Substitutions in a minibinder against a Pasteurellaceae EVE domain-containing protein

The binder covered a surface of this Pasteurellaceae EVE domain-containing protein where several strands lie beside a helical stretch near the end of the chain. Isoleucines, leucines and tyrosines give the site hydrophobic patches, with glutamates and lysines among them.

Target sequence: MKKYWWVNQSTKKGYAQNKIIWAPEKNKQGNRVPHWDSLFDANIGDEVIHYTDGYIVGISQVIGKAKKASNPYPDNLQWGINGKQLTIEYYEINPIHKEAIHLNIRKDDKSVFDKNGHVKQGYFFLIDDMLQQEIKKLLEKNNHEAL

Starting 94-residue minibinder: QTAEEVEIEFLRGIRRRFPDPERLRGLFRLAASQRRQRERRASGEEASGEEAGEDAEAAAFLAELSEPDRRLARFLSFAFFDPDGEPRKALRLQ

In silico complex, binder last:
Amino acid sequence: MKKYWWVNQSTKKGYAQNKIIWAPEKNKQGNRVPHWDSLFDANIGDEVIHYTDGYIVGISQVIGKAKKASNPYPDNLQWGINGKQLTIEYYEINPIHKEAIHLNIRKDDKSVFDKNGHVKQGYFFLIDDMLQQEIKKLLEKNNHEAL
Amino acid sequence: QTAEEVEIEFLRGIRRRFPDPERLRGLFRLAASQRRQRERRASGEEASGEEAGEDAEAAAFLAELSEPDRRLARFLSFAFFDPDGEPRKALRLQ
């Protein structure tokens, strides 16, 4: 069954070619991080919502399963050299502010948002069905305005 | 505004741009073709003879589209949409 994902890519310059999603292998303590390792759970055909600095800025489809890969970000080598990356095909949208997702939906969501309706700290999350349906509505509305 | 109302407005916008029902179906077939081709390339699979024929028809349709309509088709090829169900919904709208 197709899955829907959310990636938080604020400030890291991780979208140099809009072709990959990369995460480190281990944190500074030498431990694996579940919301980094979740890249391995994404399958070809899965879709990703790209979030940056308060906005949904794009959508993508997974076109290559996660595999080991060196850190592609020259300004962020402090996160280590070794990691993994997912290959994607990216579609840029007119940005949608996160508050376009109604507060009650954000507070009820356990996948991406915390109990106060703020985006959780973390990187790559599976999206719950209710949130996916709300995001679909926003994408349709965003494109209607362009037509 | 409800999810249903947003979907209706979106589909009406598409219907206005593609008022001929056959061309509207062509748009959604093109989106489905782009999604299938993307997935086949990612998995290394080849198209069946039937799929290759559908892809050729979609490519001919794509070549006739304006740039904004090509962008719309590409947006629709991302799977937040059901390409089989959306044509029937759009065709029913006045």

Each variant was made from the best design so far, called the parent, and compared with it. All structures and outcomes here were computed, and none was confirmed by experiment.

1. With F80K, predicted affinity for the target dropped sharply. In the parent, this binder loop phenylalanine lay among target Y4, E47, I49, Q132, K136 and L139, between strands and helix. The lysine variant could not be placed reliably on the target, probably because a charged, flexible chain is a poor replacement for a ring in a partly hydrophobic pocket.

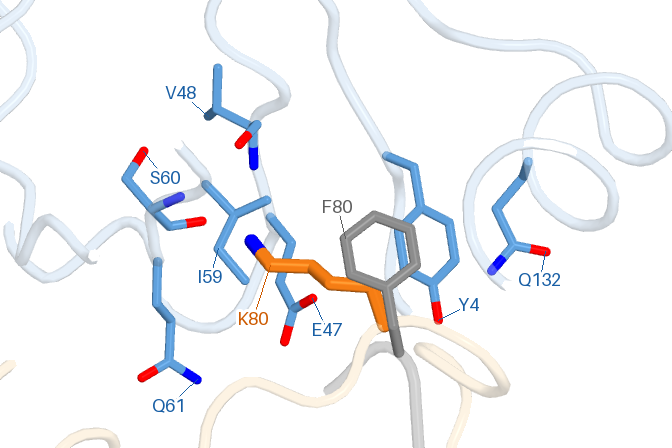
F80K laid onto the parent's pose near target Y4, E47 and Q132, with the old side chain gray, the new one orange and target residues blue. Throughout, dashed lines are the polar contacts of just the one model drawn; the description keeps to bonds found in a majority of the models.

2. Following R71K, the binder was predicted to hold the target better than the parent did. Both residues, in binder helix 4, leaned against target Y91 and hydrogen-bonded to the target E92 backbone, though the hydrogen bond to Y91 now came from the binder's backbone. That small difference did not clearly explain the gain. R71K was carried forward.

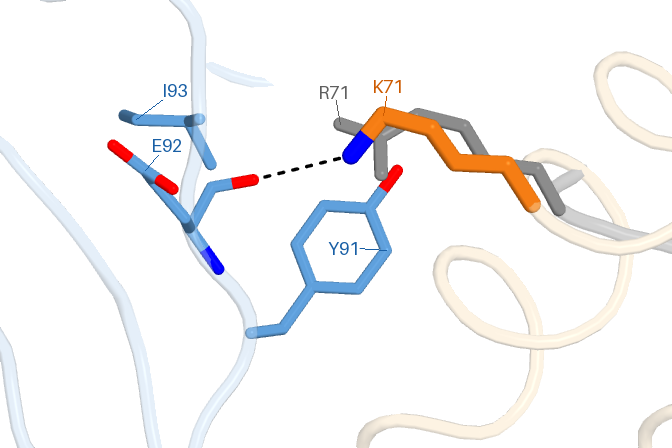
R71K beside target Y91, E92 and I93.

3. For the R35D variant, modelled affinity declined steeply. R35, in binder helix 2, sat near the like charge of target K2, so an acid might have looked attractive, yet no dependable binding mode emerged. Simple charge pairing did not account for this result.

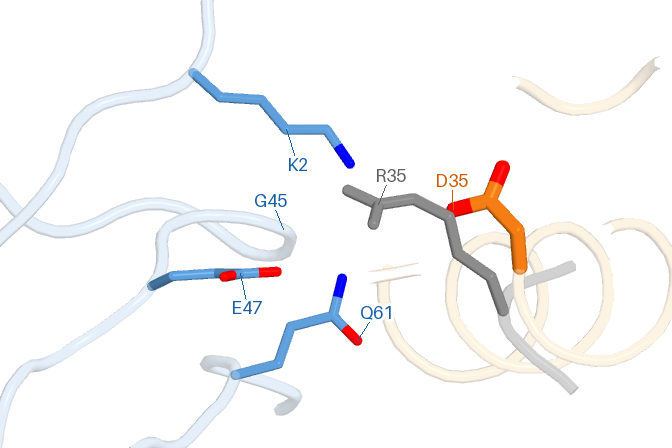
R35D laid onto the parent's pose near target K2, E47 and Q61.

4. All told, the F80W variant was predicted to bind more strongly, and it became the parent. The tryptophan kept the phenylalanine's neighbours, reached target I135 and added a hydrogen bond to target E47. The larger ring probably filled the pocket better, while its NH offered a donor that phenylalanine lacks.

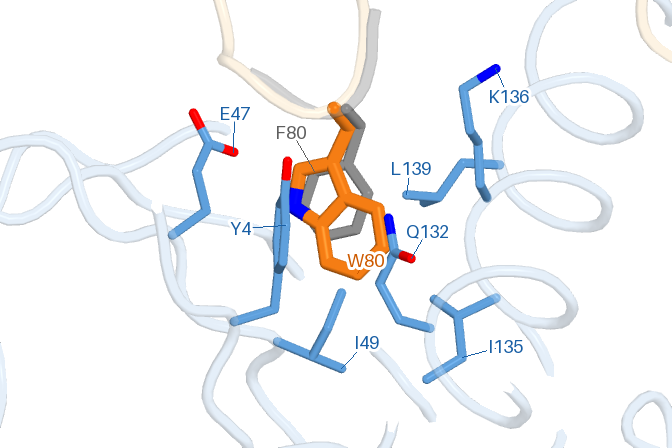
F80W among target Y4, E47, I49, I135 and L139.

5. V6A with L72Q was flagged for a large predicted loss of affinity. In the parent, V6 in binder helix 1 rested against target K137 and K141, and L72 in helix 4 met target L147. The variant gave no trustworthy complex. Both substitutions reduced hydrophobic surface, a plausible cause, but their effects could not be separated.

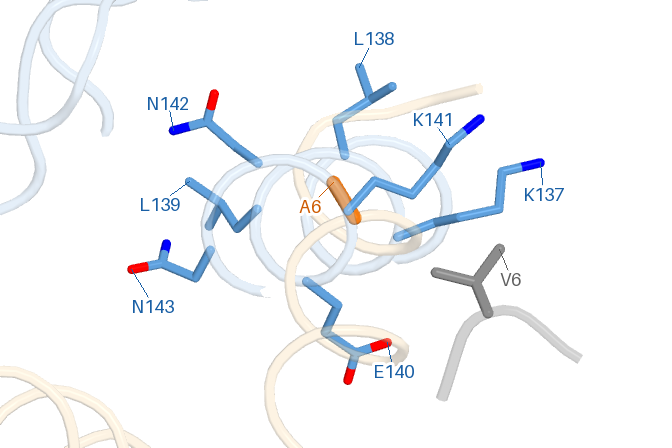
V6A laid onto the parent's pose near target K137, E140 and K141.

6. With F78Q, expected affinity fell far below the parent's. The ring of binder loop residue F78 had lain across target E47, I59, S60, Q61 and Y91, and the variant had no convincing placement. Glutamine presumably lacked the broad nonpolar face needed to cover these strands.

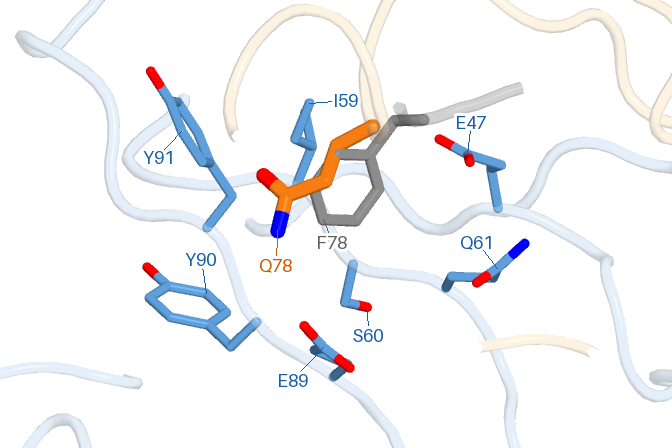
F78Q laid onto the parent's pose near target I59, Q61 and Y91.

7. Following R35K, predicted binding was weaker than the parent's. The lysine kept the positive charge but made no lasting contact with the target. Elsewhere, binder W80 gained a backbone hydrogen bond to target E47, and binder E9 lost one to target H144. Charge alone seemed insufficient at position 35, though the contacts left the preference for arginine unexplained.

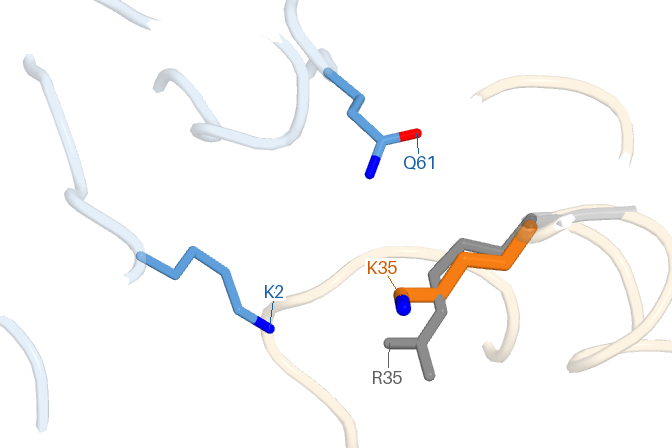
R35K near target K2 and Q61.

8. Taken together, E7Q and A79G gave much stronger predicted binding, and both were kept. In binder helix 1, Q7 still touched target E140, but without placing one negative charge beside another. In the binder loop, G79 gave up alanine's packing against target K2 and E47 while keeping backbone hydrogen bonds to Y4 and E47. Binder W80 also gained a backbone hydrogen bond to target K136. Relief of repulsion, a better-seated loop or both could have been responsible.

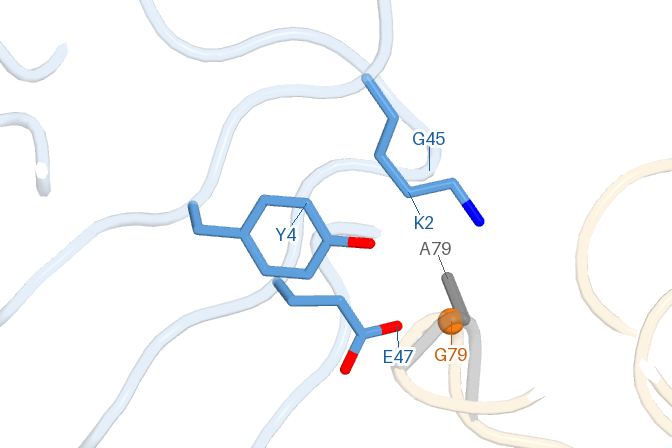
A79G beside target K2, Y4 and E47.

9. With F75V, computed affinity decreased greatly. F75, in binder helix 4, had bridged target I59, Y91 and L139, whereas valine reached only Y91. Backbone hydrogen bonds from binder K71 to target Y91 and from binder G79 to target Y4 also disappeared. The short side chain probably left a gap that new contacts, including binder W80 against target I59, could not make up for.

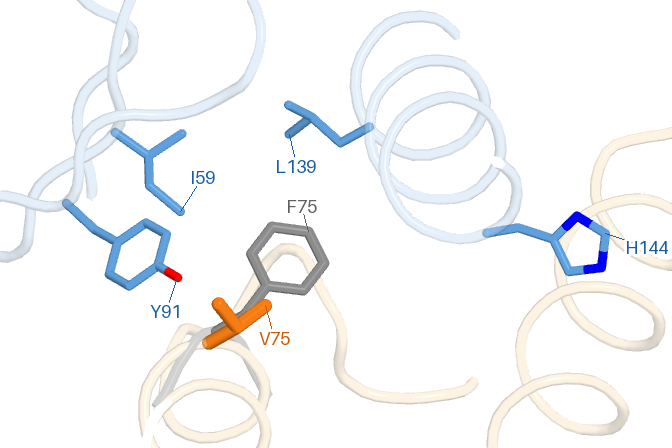
F75V near target I59, Y91 and L139.

10. Following R35L and F75L, the design was predicted to bind far worse than the parent. Binder L35 only grazed target Q61, while binder L75 met target Y91 and N143 but lost I59 and L139. Leucine, like valine, may have been too small at position 75, but replacing R35 had also been costly before, so neither substitution could be singled out.

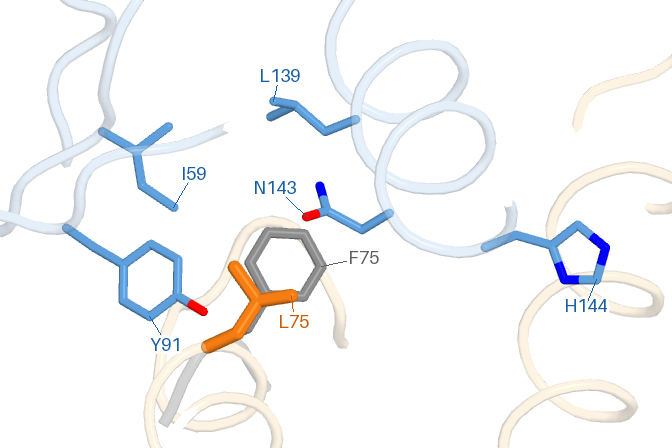
F75L near target I59, Y91, L139 and N143.

11. For the variant with R74I and F78A, modelled affinity declined heavily, and no reliable complex was found. R74, in binder helix 4, had formed a salt bridge with target E89, hydrogen-bonded to the Y90 backbone and rested on Y91. An isoleucine side chain can make neither polar interaction, and alanine removed the ring covering the nearby strands. Either loss might have been enough.

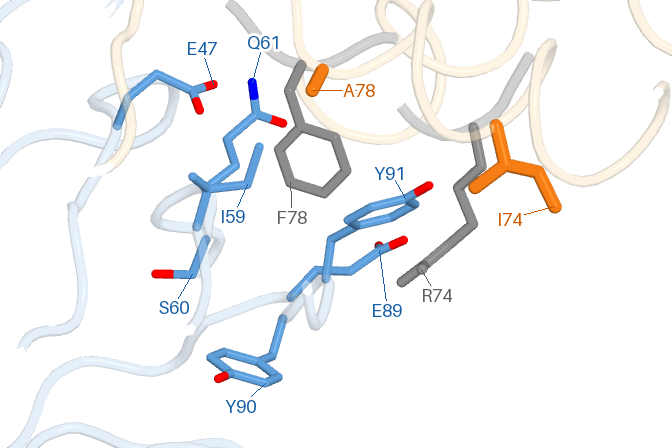
R74I and F78A laid onto the parent's pose near target I59, E89, Y90 and Y91.

12. On balance, the F78Y variant was predicted to bind more weakly. Tyrosine kept the ring's contacts and added a hydrogen bond to the backbone of target E89, but E89's salt bridge with binder R74 gave way to one with binder R41. The hydroxyl may have disturbed a polar arrangement worth more than the bond it added.

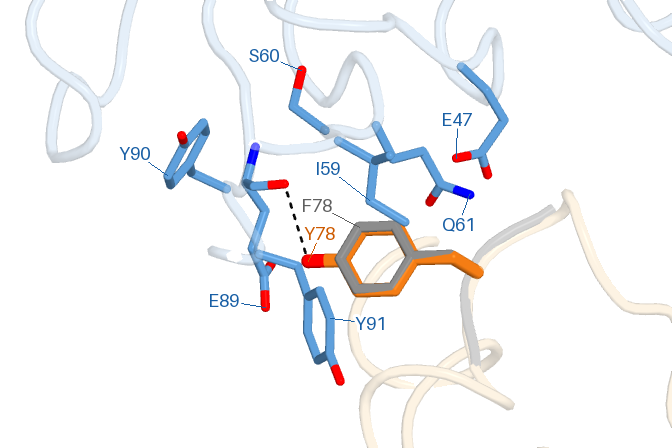
F78Y against target I59, Q61, E89 and Y91.

13. With G79S, expected affinity dropped steeply. The serine hydrogen-bonded to target K2, Y4 and E47, but the backbone bond to Y4 was lost, as was the one from binder W80 to target K136. A polar side chain here probably shifted the loop out of the close backbone fit that glycine allowed.

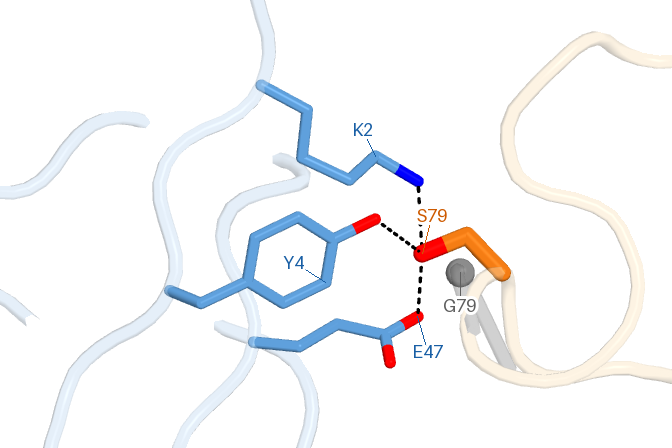
G79S beside target K2, Y4 and E47.

14. Following K71L and R74K, predicted binding was much poorer than the parent's. Binder L71 only brushed target Y91 and lost its backbone hydrogen bond there. Binder K74 still lay against target E89 and Y91, but without the salt bridge or the bond to the Y90 backbone. Lysine apparently could not reproduce arginine's reach and geometry, although K71L may have contributed just as much.

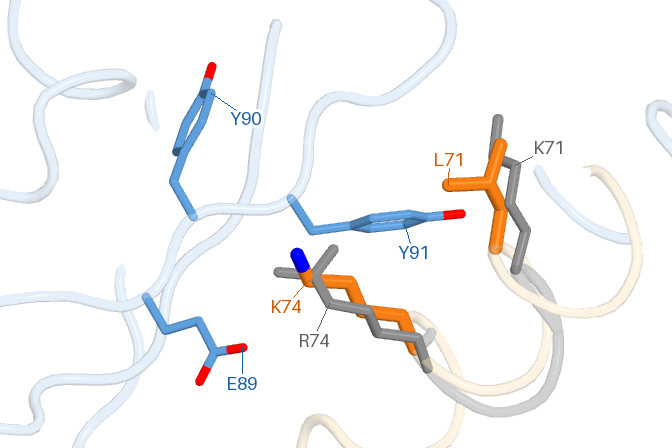
K71L and R74K beside target E89, Y90 and Y91.

15. For the variant with R70Q and E86L, computed affinity improved, and both substitutions were kept. Position 70, in binder helix 4, had no persistent target contact before or after. E86, in binder helix 5, had sat near the like charge of target E140, and leucine removed that charge without making a lasting contact. Binder Q7 gained a hydrogen bond to E140, while binder W80 lost its backbone bond to target K136. Reduced repulsion was a plausible reason, but neither substitution was tested alone.

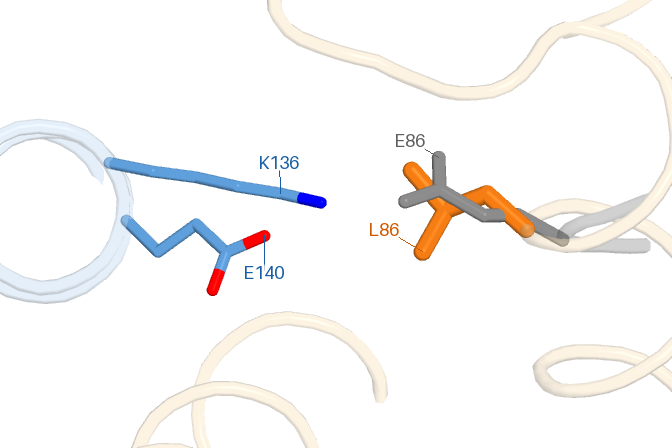
E86L near target K136 and E140.

The best design overall carried E7Q, R70Q, R71K, A79G, F80W and E86L. It was predicted to bind far better than the starting design, with a confidently modelled interface.

Final sequence: QTAEEVQIEFLRGIRRRFPDPERLRGLFRLAASQRRQRERRASGEEASGEEAGEDAEAAAFLAELSEPDQKLARFLSFGWFDPDGLPRKALRLQ

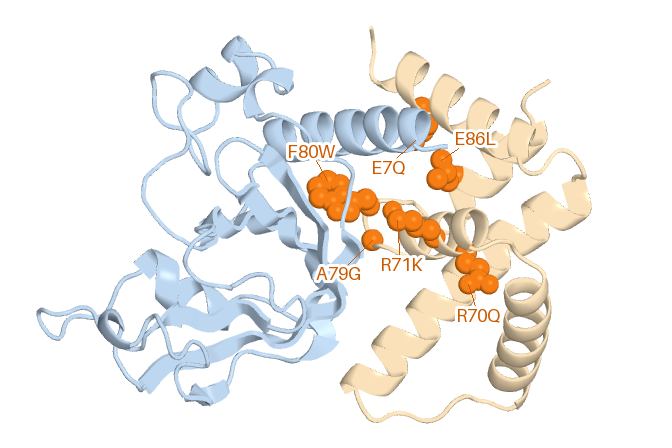
The whole final complex, with the target pale blue, the binder pale orange and side chains that differ from the start as orange spheres.

For this target, the predictions favored an aromatic core on the binder: phenylalanine at 75 spanning target I59, Y91 and L139, phenylalanine at 78 across the strands, and tryptophan at 80 reaching target I135 and bonding to E47. Between the loop's rings, they favored glycine at 79, with its backbone bonded to target K2, Y4 and E47.

Around that core, they favored binder K71 against target Y91, binder R74 paired with target E89, and arginine at binder position 35, for unclear reasons. Neutral binder residues at 7 and 86, near target E140, and hydrophobic ones at 6 and 72 also fared better, although that evidence, like the evidence for R74, came only from paired substitutions. The predictions argued against shrinking the core rings, putting lysine at 80, or adding polar groups at 78 or 79, even where those groups made new hydrogen bonds.